The target is the C-terminal domain-containing flagellar hook-associated protein 2 of a Nitrospirota bacterium, or possibly just one domain of that protein.

Target sequence: MSLAQKLERLVRIVPGVAGYQDKETSRDTDKTIRLRLTTEIERFKRDLEGDKRQLMEKKDLFLLPALDGVASKLDKLGNLVKYAGRGYSGVFDTYKLDQKKLDQLYSFDLKLFDQLELLKIQVKRIRETQSDVAAFKRSIHEMDQLLDQVEQLFSTRQDILIKQ

The site is mostly helical. It includes the target's nonpolar M56, L61, F62, L64 and P65, along with charged residues such as E49, K52, K59, D68 and D75. Our binder is an 83-residue miniprotein that meets this surface with its first two helices.

Starting binder: DDEIEALEEELREMEAALEYFKRKLKRLKEKEREYKERKEDDPDIEKLEYQIREVEEAIKEVEKQIEEIKKEIAKEKKKAKKQ

Structure prediction before any mutation:
């Protein structure tokens, strides 16, 4: 997939993204990507809060710690993404374009949104399996693993961006 | 006998949930004290206060369930003694 094809695909997911061609564009694109990621994460958080209320109403209280654990991890991930810009002092001032780094940034952004679609599936499964303790706990475990993978992917993306 | 064992397992699970939320409440209240000592308006304080209320509600409900389970265990033990 070419750089142009990757950017075209990313723009379909996140309208308004201009790409990583220069430092001003890269700064705007990073902010727009992180805003979209945090928006999706906030939607997942609201869904899990609804699940917690359902467990409380049904008095399935022994399931609350597992659900609360992944909800807390999701909140931490959202904060990591939202406030990542605090570490950017000077990053874009010395920004140099490298075709390899451009390709990596587009690829990581696309992979992040692919992972968010997998998270969306797990958030749905957690709601759907509340009546089956074993299935509920498996869905929680799968979500926990996905959150670790998203965090790792985001951290790798940040390493590429900052190391410019 | 089997009913008493099932109720005792449920009690252990609920007691574990209680300990989880009590530890979380302790951590959240420690953070609340730290925020208040800074004497700054921090938008995160409202989020922290909400989290504290949420955990306090969970503890209340878990404690209520623990009391109900203990009453049921006592009732079942009385039935087993009648032979």
């Amino acid at each position: 997939m070419s750089l142009a094809q990757k950017l075209e695909r990313l723009v379909r997911i996140v309208p308004g993204v201009a790409g990583y061609q220069d430092k001003e564009t890269s700064r705007d694109t990073d902010k727009t990507i992180r805003l979209r990621l945090t928006t999706e994460i906030e939607r997942f958080k609201r869904d899990l809060e609804g699940d917690k209320r359902q467990l409380m109403e049904k008095k399935d209280l022994f399931l609350l710690p597992a659900l609360d654990g992944v909800a807390s991890k999701l909140d931490k991930l959202g904060n990591l993404v939202k406030y990542a810009g605090r570490g950017y002092s000077g990053v874009f001032d010395t920004y140099k374009l490298d075709q390899k780094k451009l390709d990596q940034l587009y690829s990581f952004d696309l992979k992040l949104f692919d992972q968010l679609e997998l998270l969306k599936i797990q958030v749905k499964r957690i709601r759907e399996t509340q009546s089956d303790v074993a299935a509920f706990k498996r869905s929680i475990h799968e979500m926990d693993q996905l959150l670790d993978q998203v965090e790792q992917l985001f951290s790798t993306r940040q390493d590429i961006l900052i190391k410019q | 006998d089997d009913e008493i064992e099932a109720l005792e397992e449920e009690l252990r699970e609920m007691e574990a949930a209680l300990e989880y939320f009590k530890r979380k409440l302790k951590r959240l209240k420690e953070k609340e004290r730290e925020y208040k000592e800074r004497k700054e308006d921090d938008p995160d304080i409202e989020k922290l206060e909400y989290q504290i209320r949420e955990v306090e509600e969970a503890i209340k409900e878990v404690e209520k369930q623990i009391e109900e389970i203990k009453k049921e265990i006592a009732k079942e033990k009385k039935k087993a003694k009648k032979q």

Every structure and outcome here is computed, and no binding has been measured. Each design makes one or two substitutions in the best design so far, which at first is the starting binder.

The first design is Y20->A. On the binder's first helix, Y20 lies against the target's P65 and D68 and hydrogen bonds to D68. After this substitution, the binder is predicted to hold on to the target far more loosely than the starting design does. No reliable bound arrangement emerges. Alanine has neither a ring to cover the proline nor a group to donate a hydrogen bond, so both interactions are probably lost together.

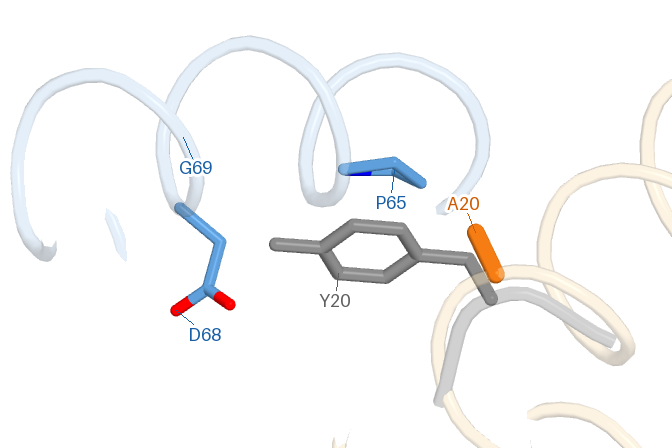
Binder Y20->A beside the target's P65, D68 and G69, with the old side chain in gray, the new one in orange and target residues in blue. Throughout, dashed lines are the polar contacts of just the one model drawn; the text goes by what most predictions agree on, which may be fewer bonds.

Y20->H puts a different ring in the same spot over the target's P65 and D68. With the starting design as the baseline, it sharply lowers predicted affinity, and the binder's placement is again uncertain. Histidine can donate a hydrogen bond, but it is smaller and more polar than tyrosine and may offer too little contact to secure this version of the interface.

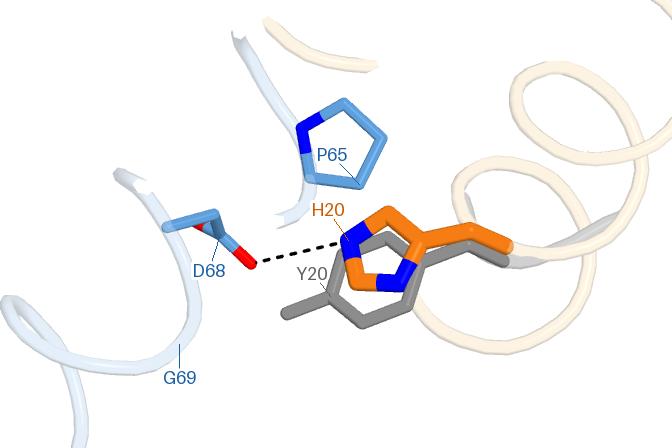
Binder Y20->H with the target's P65, D68 and G69.

Next comes M14->W + E54->N. The binder's M14 touches the target's L61, while E54, on the second helix, sits near the like-charged target residue E49. With this pair included, the binder is expected to fall far short of the starting design. There is no trustworthy complex to inspect. A rigid tryptophan may not fit where a flexible methionine does, but either substitution could be responsible.

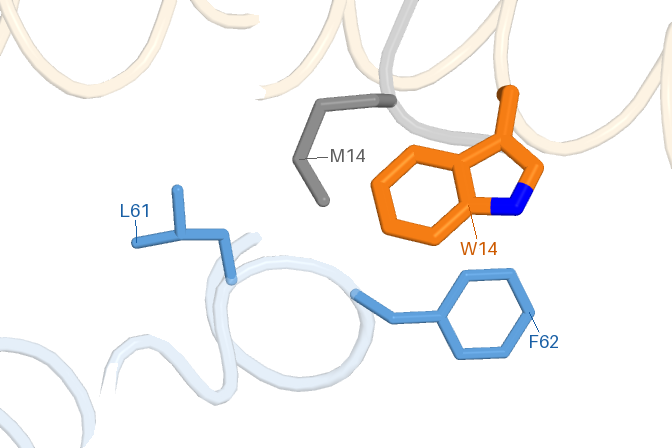
Binder M14->W with the target's L61 and F62.

F21->M + E54->K pairs another change near the target's E49 with one at the binder's F21, which rests against the target's L64, P65 and D68. When both are applied, predicted binding drops steeply, and the binder finds no convincing position. Lysine might attract E49, but it might also repel the target's nearby K52, and methionine lacks phenylalanine's broad, flat face. Their effects cannot be separated here.

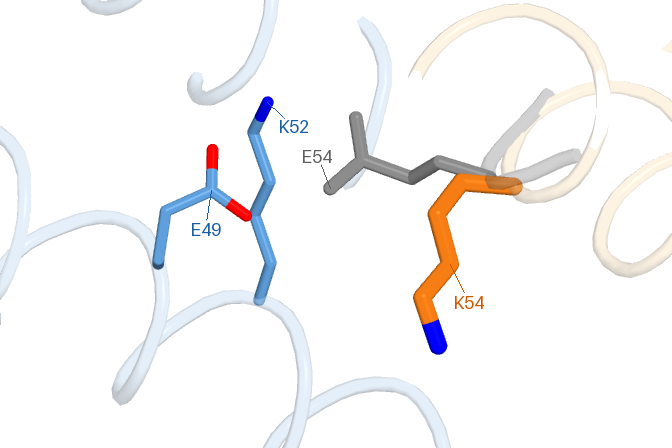
Binder E54->K near the target's E49 and K52, with the variant laid onto the earlier design's pose.

M14->Q changes only the binder's methionine beside the target's L61. With it engineered in, the target is predicted to find the binder a much looser partner. The bound geometry is unresolved. Glutamine is about as long as methionine but ends in a polar amide, which suggests that nonpolar character matters next to this leucine.

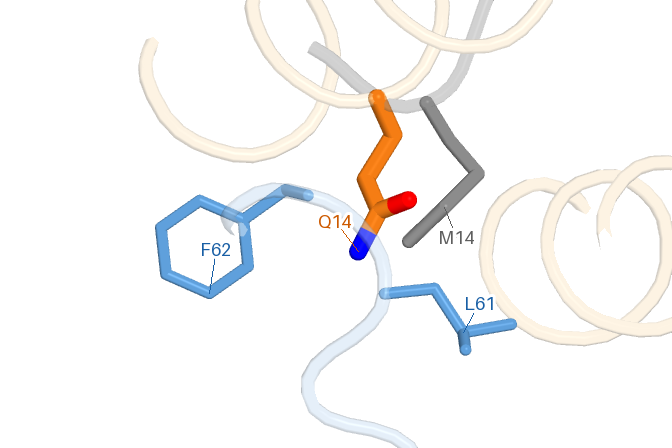
Binder M14->Q with the target's L61 and F62.

A58->I sits on the binder's second helix, where the alanine only grazes the target's M56. After this substitution, the binder is predicted to grip the target far more tightly than the starting design does. The isoleucine reaches both M56 and L64 on the target, and the binder's M14 picks up a contact with the target's F62. The larger side chain probably fills space that alanine leaves empty, burying more nonpolar surface. This becomes the best design so far, and I58 is carried forward.

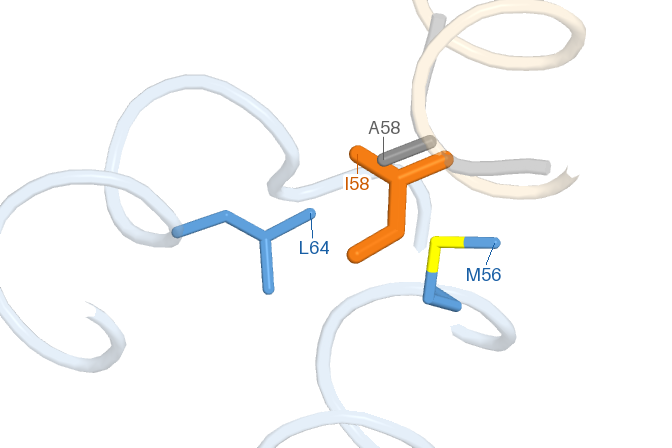
Binder A58->I with the target's M56 and L64.

F21->T replaces the binder's ring against the target's L64, P65 and D68. Measured against the computed baseline of the best design so far, it greatly lowers predicted affinity. Even with I58 present, no dependable complex appears. Threonine is probably too short and polar to cover this patch, and it is also a relatively poor helix former.

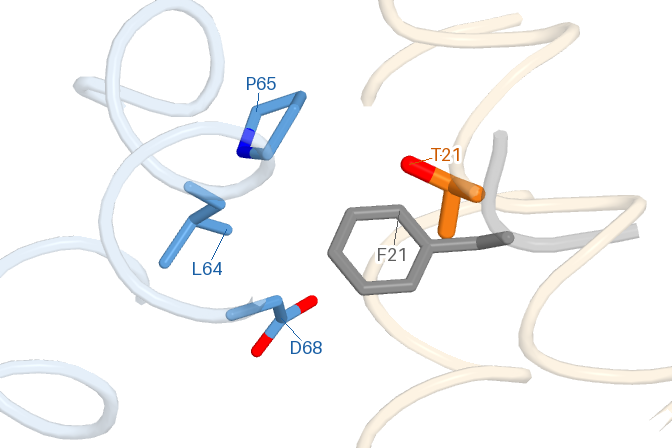
Binder F21->T with the target's L64, P65 and D68.

F21->Y adds a hydroxyl to that same ring. With it included, the binder is expected to underperform the best design so far, though by less than with threonine. Tyrosine keeps the contacts with the target's L64, P65 and D68 and adds a hydrogen bond to the L64 backbone, but the binder's E61 loses touch with the target's M56. Making room for the hydroxyl may shift the fit enough to cancel the value of the new bond.

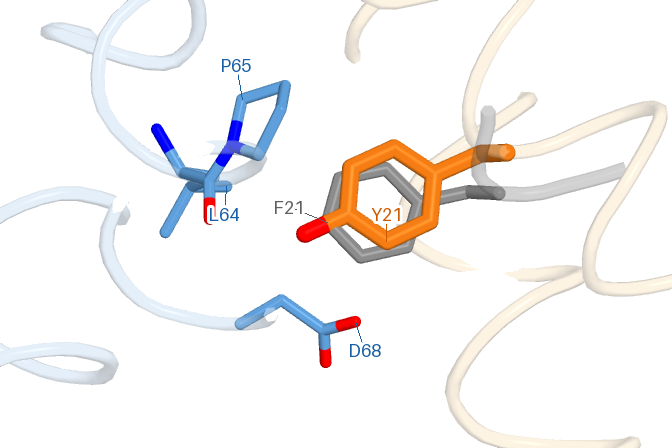
Binder F21->Y with the target's L64, P65 and D68.

A17->G + E54->Y alters both helices. The binder's A17 touches the target's P65, and E54, still close to the target's E49, now has a salt bridge with the target's K52. With the pair applied, predicted binding goes down a long way. Glycine scarcely reaches P65, and tyrosine only brushes the target's K52 and M56. Other binder residues lose their partners too: M14 leaves L61, E61 leaves M56, and K47 gives up its salt bridge to D75. Glycine's flexibility and the missing charge at position 54 are both plausible causes.

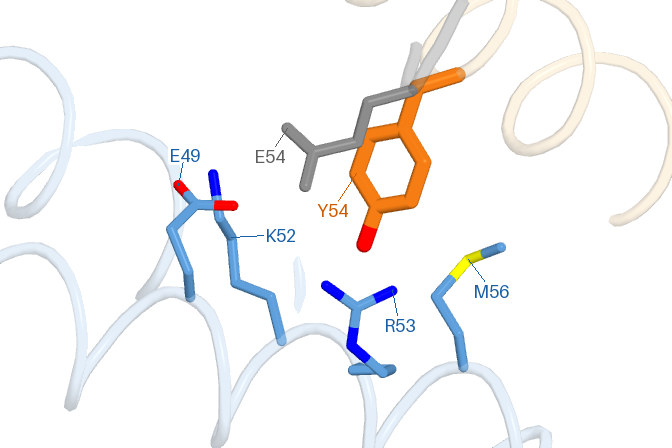
Binder E54->Y with the target's E49, K52, R53 and M56.

Y20->H + Q65->E changes the binder's tyrosine over the target's P65 and D68, along with a glutamine that leans on the target's L61. With these engineered in, the target is predicted to find the binder an essentially unchanged partner, so neither is kept. Histidine retains the P65 contact and the hydrogen bond to D68, glutamate still touches L61, and the binder's D44 gains a hydrogen bond to the target's Y83. The same histidine fared very badly in the starting binder. Perhaps I58 now anchors the interface well enough to tolerate a smaller ring, although E65 could also be compensating.

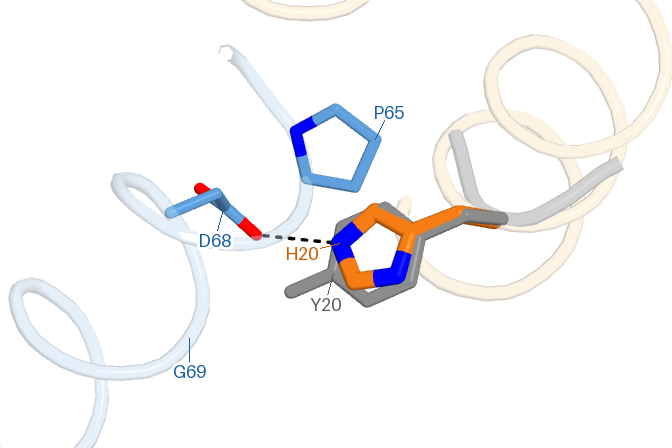
Binder Y20->H with the target's P65, D68 and G69.

In E13->K + Q51->D, the binder's E13 lies against the target's F62, and Q51 makes only glancing contact with the target's D75. After these substitutions, the binder is predicted to hold on more tightly than the best design so far. K13 stays against F62, while D51 has no consistent partner on the target. Lysine's long hydrocarbon stem and positive tip may suit an aromatic ring better than glutamate does, but the contacts do not reveal which change helps. Both are carried forward in the new best design so far.

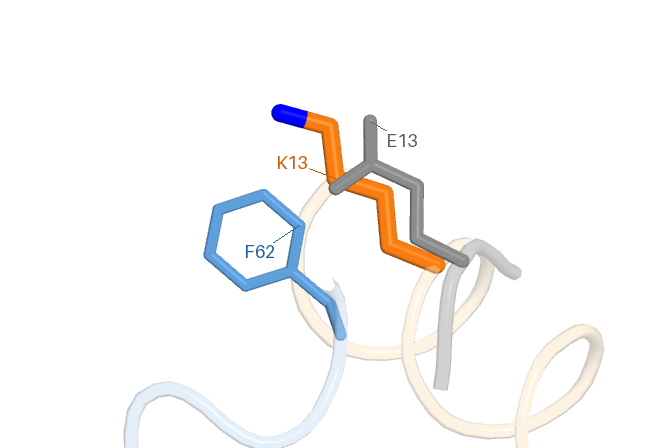
Binder E13->K with the target's F62.

E76->Q removes a charge from the binder's second helix, at a position with no lasting target contact. Relative to the best design so far, predicted affinity stays about at baseline. Glutamine makes no lasting contact either, as one might expect away from the interface, and it is not kept.

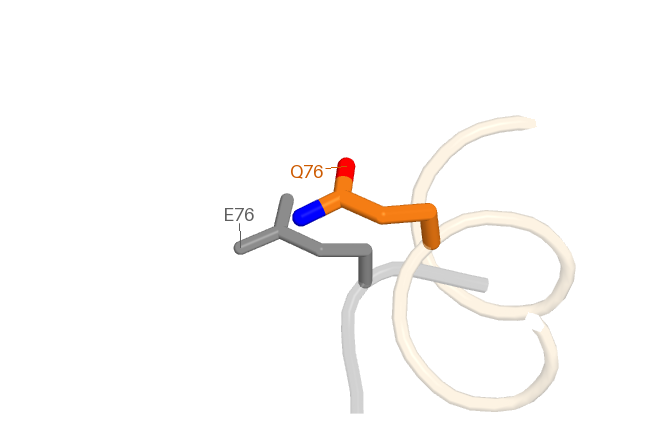
Binder E76->Q, with no target residue close enough to draw.

K13->D swaps the binder's lysine on the target's F62 for a short acidic residue. With it included, the binder is expected to trail the best design so far. Aspartate only skims F62, although the binder's Q65 gains a contact with the target's K59. Both glutamate and lysine reach the ring, so length probably matters here, and charge may as well.

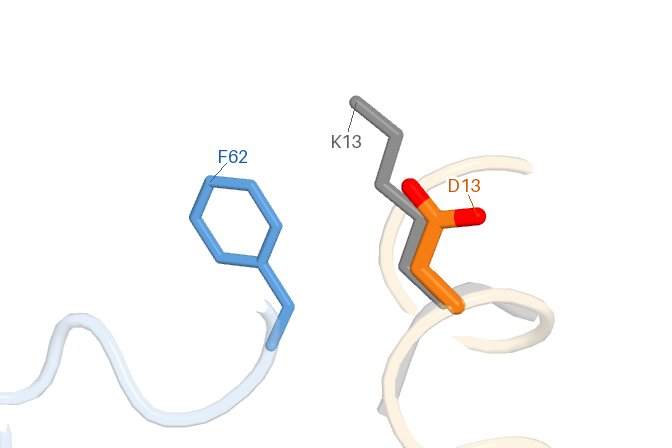
Binder K13->D with the target's F62.

K13->D + M14->Q changes neighboring binder residues: K13 on the target's F62, and M14 on both L61 and F62. When the two are applied, predicted binding falls far below that of the best design so far. D13 hardly meets F62, and Q14 makes only faint contact with the target's K59, L61 and F62. The loss is larger than with aspartate alone and agrees with the earlier glutamine design, which again suggests that this patch needs a nonpolar partner.

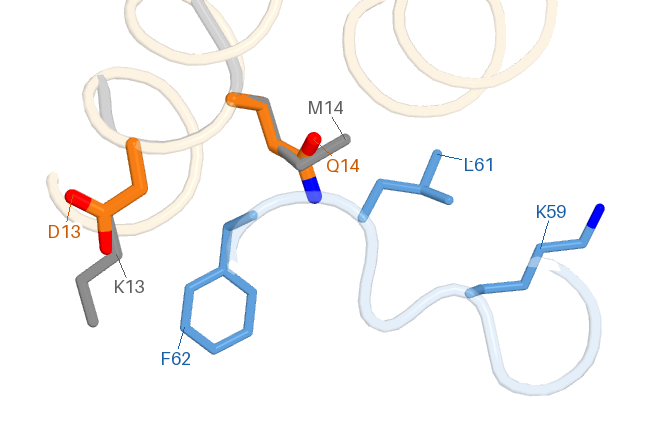
Binder K13->D + M14->Q with the target's K59, L61 and F62.

E3->K reverses a charge near the binder's N-terminus, where the glutamate has no regular contact with the target. With it engineered in, the target is predicted to find the binder much the same partner as before. Lysine also stays clear of the target, which probably explains the lack of effect, and it is not kept.

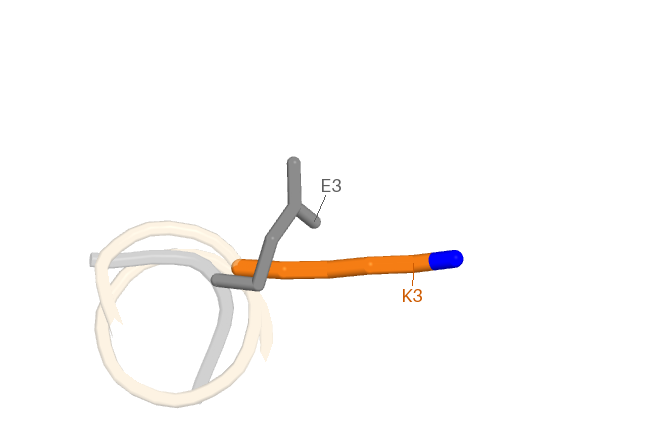
Binder E3->K, with no target residue near enough to show.

The best design overall is the starting binder with E13->K + Q51->D + A58->I. Its predicted binding is far better than at the start, and its interface is modelled with confidence.

Final binder: DDEIEALEEELRKMEAALEYFKRKLKRLKEKEREYKERKEDDPDIEKLEYDIREVEEIIKEVEKQIEEIKKEIAKEKKKAKKQ

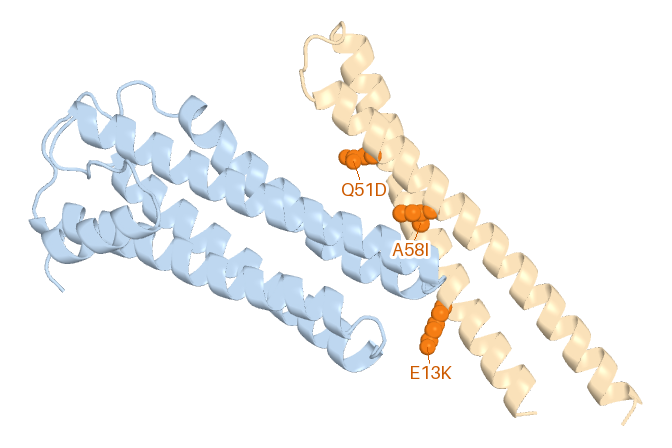
The whole final complex, with the target in pale blue, the binder in pale orange and the side chains that differ from the start as orange spheres.

For this target, the predictions favor close coverage of the nonpolar patch from both binder helices. The clearest gain comes from a substantial hydrophobic side chain at binder position 58, with isoleucine spanning the target's M56 and L64. On the first helix, they favor methionine at 14 against L61 and F62, and phenylalanine at 21 against L64 and P65. Position 20 suits a ring that covers P65 and hydrogen bonds to D68. Tyrosine is the safer choice, since histidine holds up only alongside I58 and E65. Position 13 suits a side chain long enough to reach F62, with lysine in the best design.

Around this core, the final model has salt bridges from the binder's K24, K47, E54 and E61 to the target's D68, D75, K52 and K59, respectively, though no design tests any of them alone. The predictions argue against aspartate at 13, glutamine at 14, alanine at 20, and threonine or tyrosine at 21. Glycine at 17 and replacements for E54 also deserve caution, although they appear only in paired substitutions. Charge changes at the distant binder positions 3 and 76 make little predicted difference.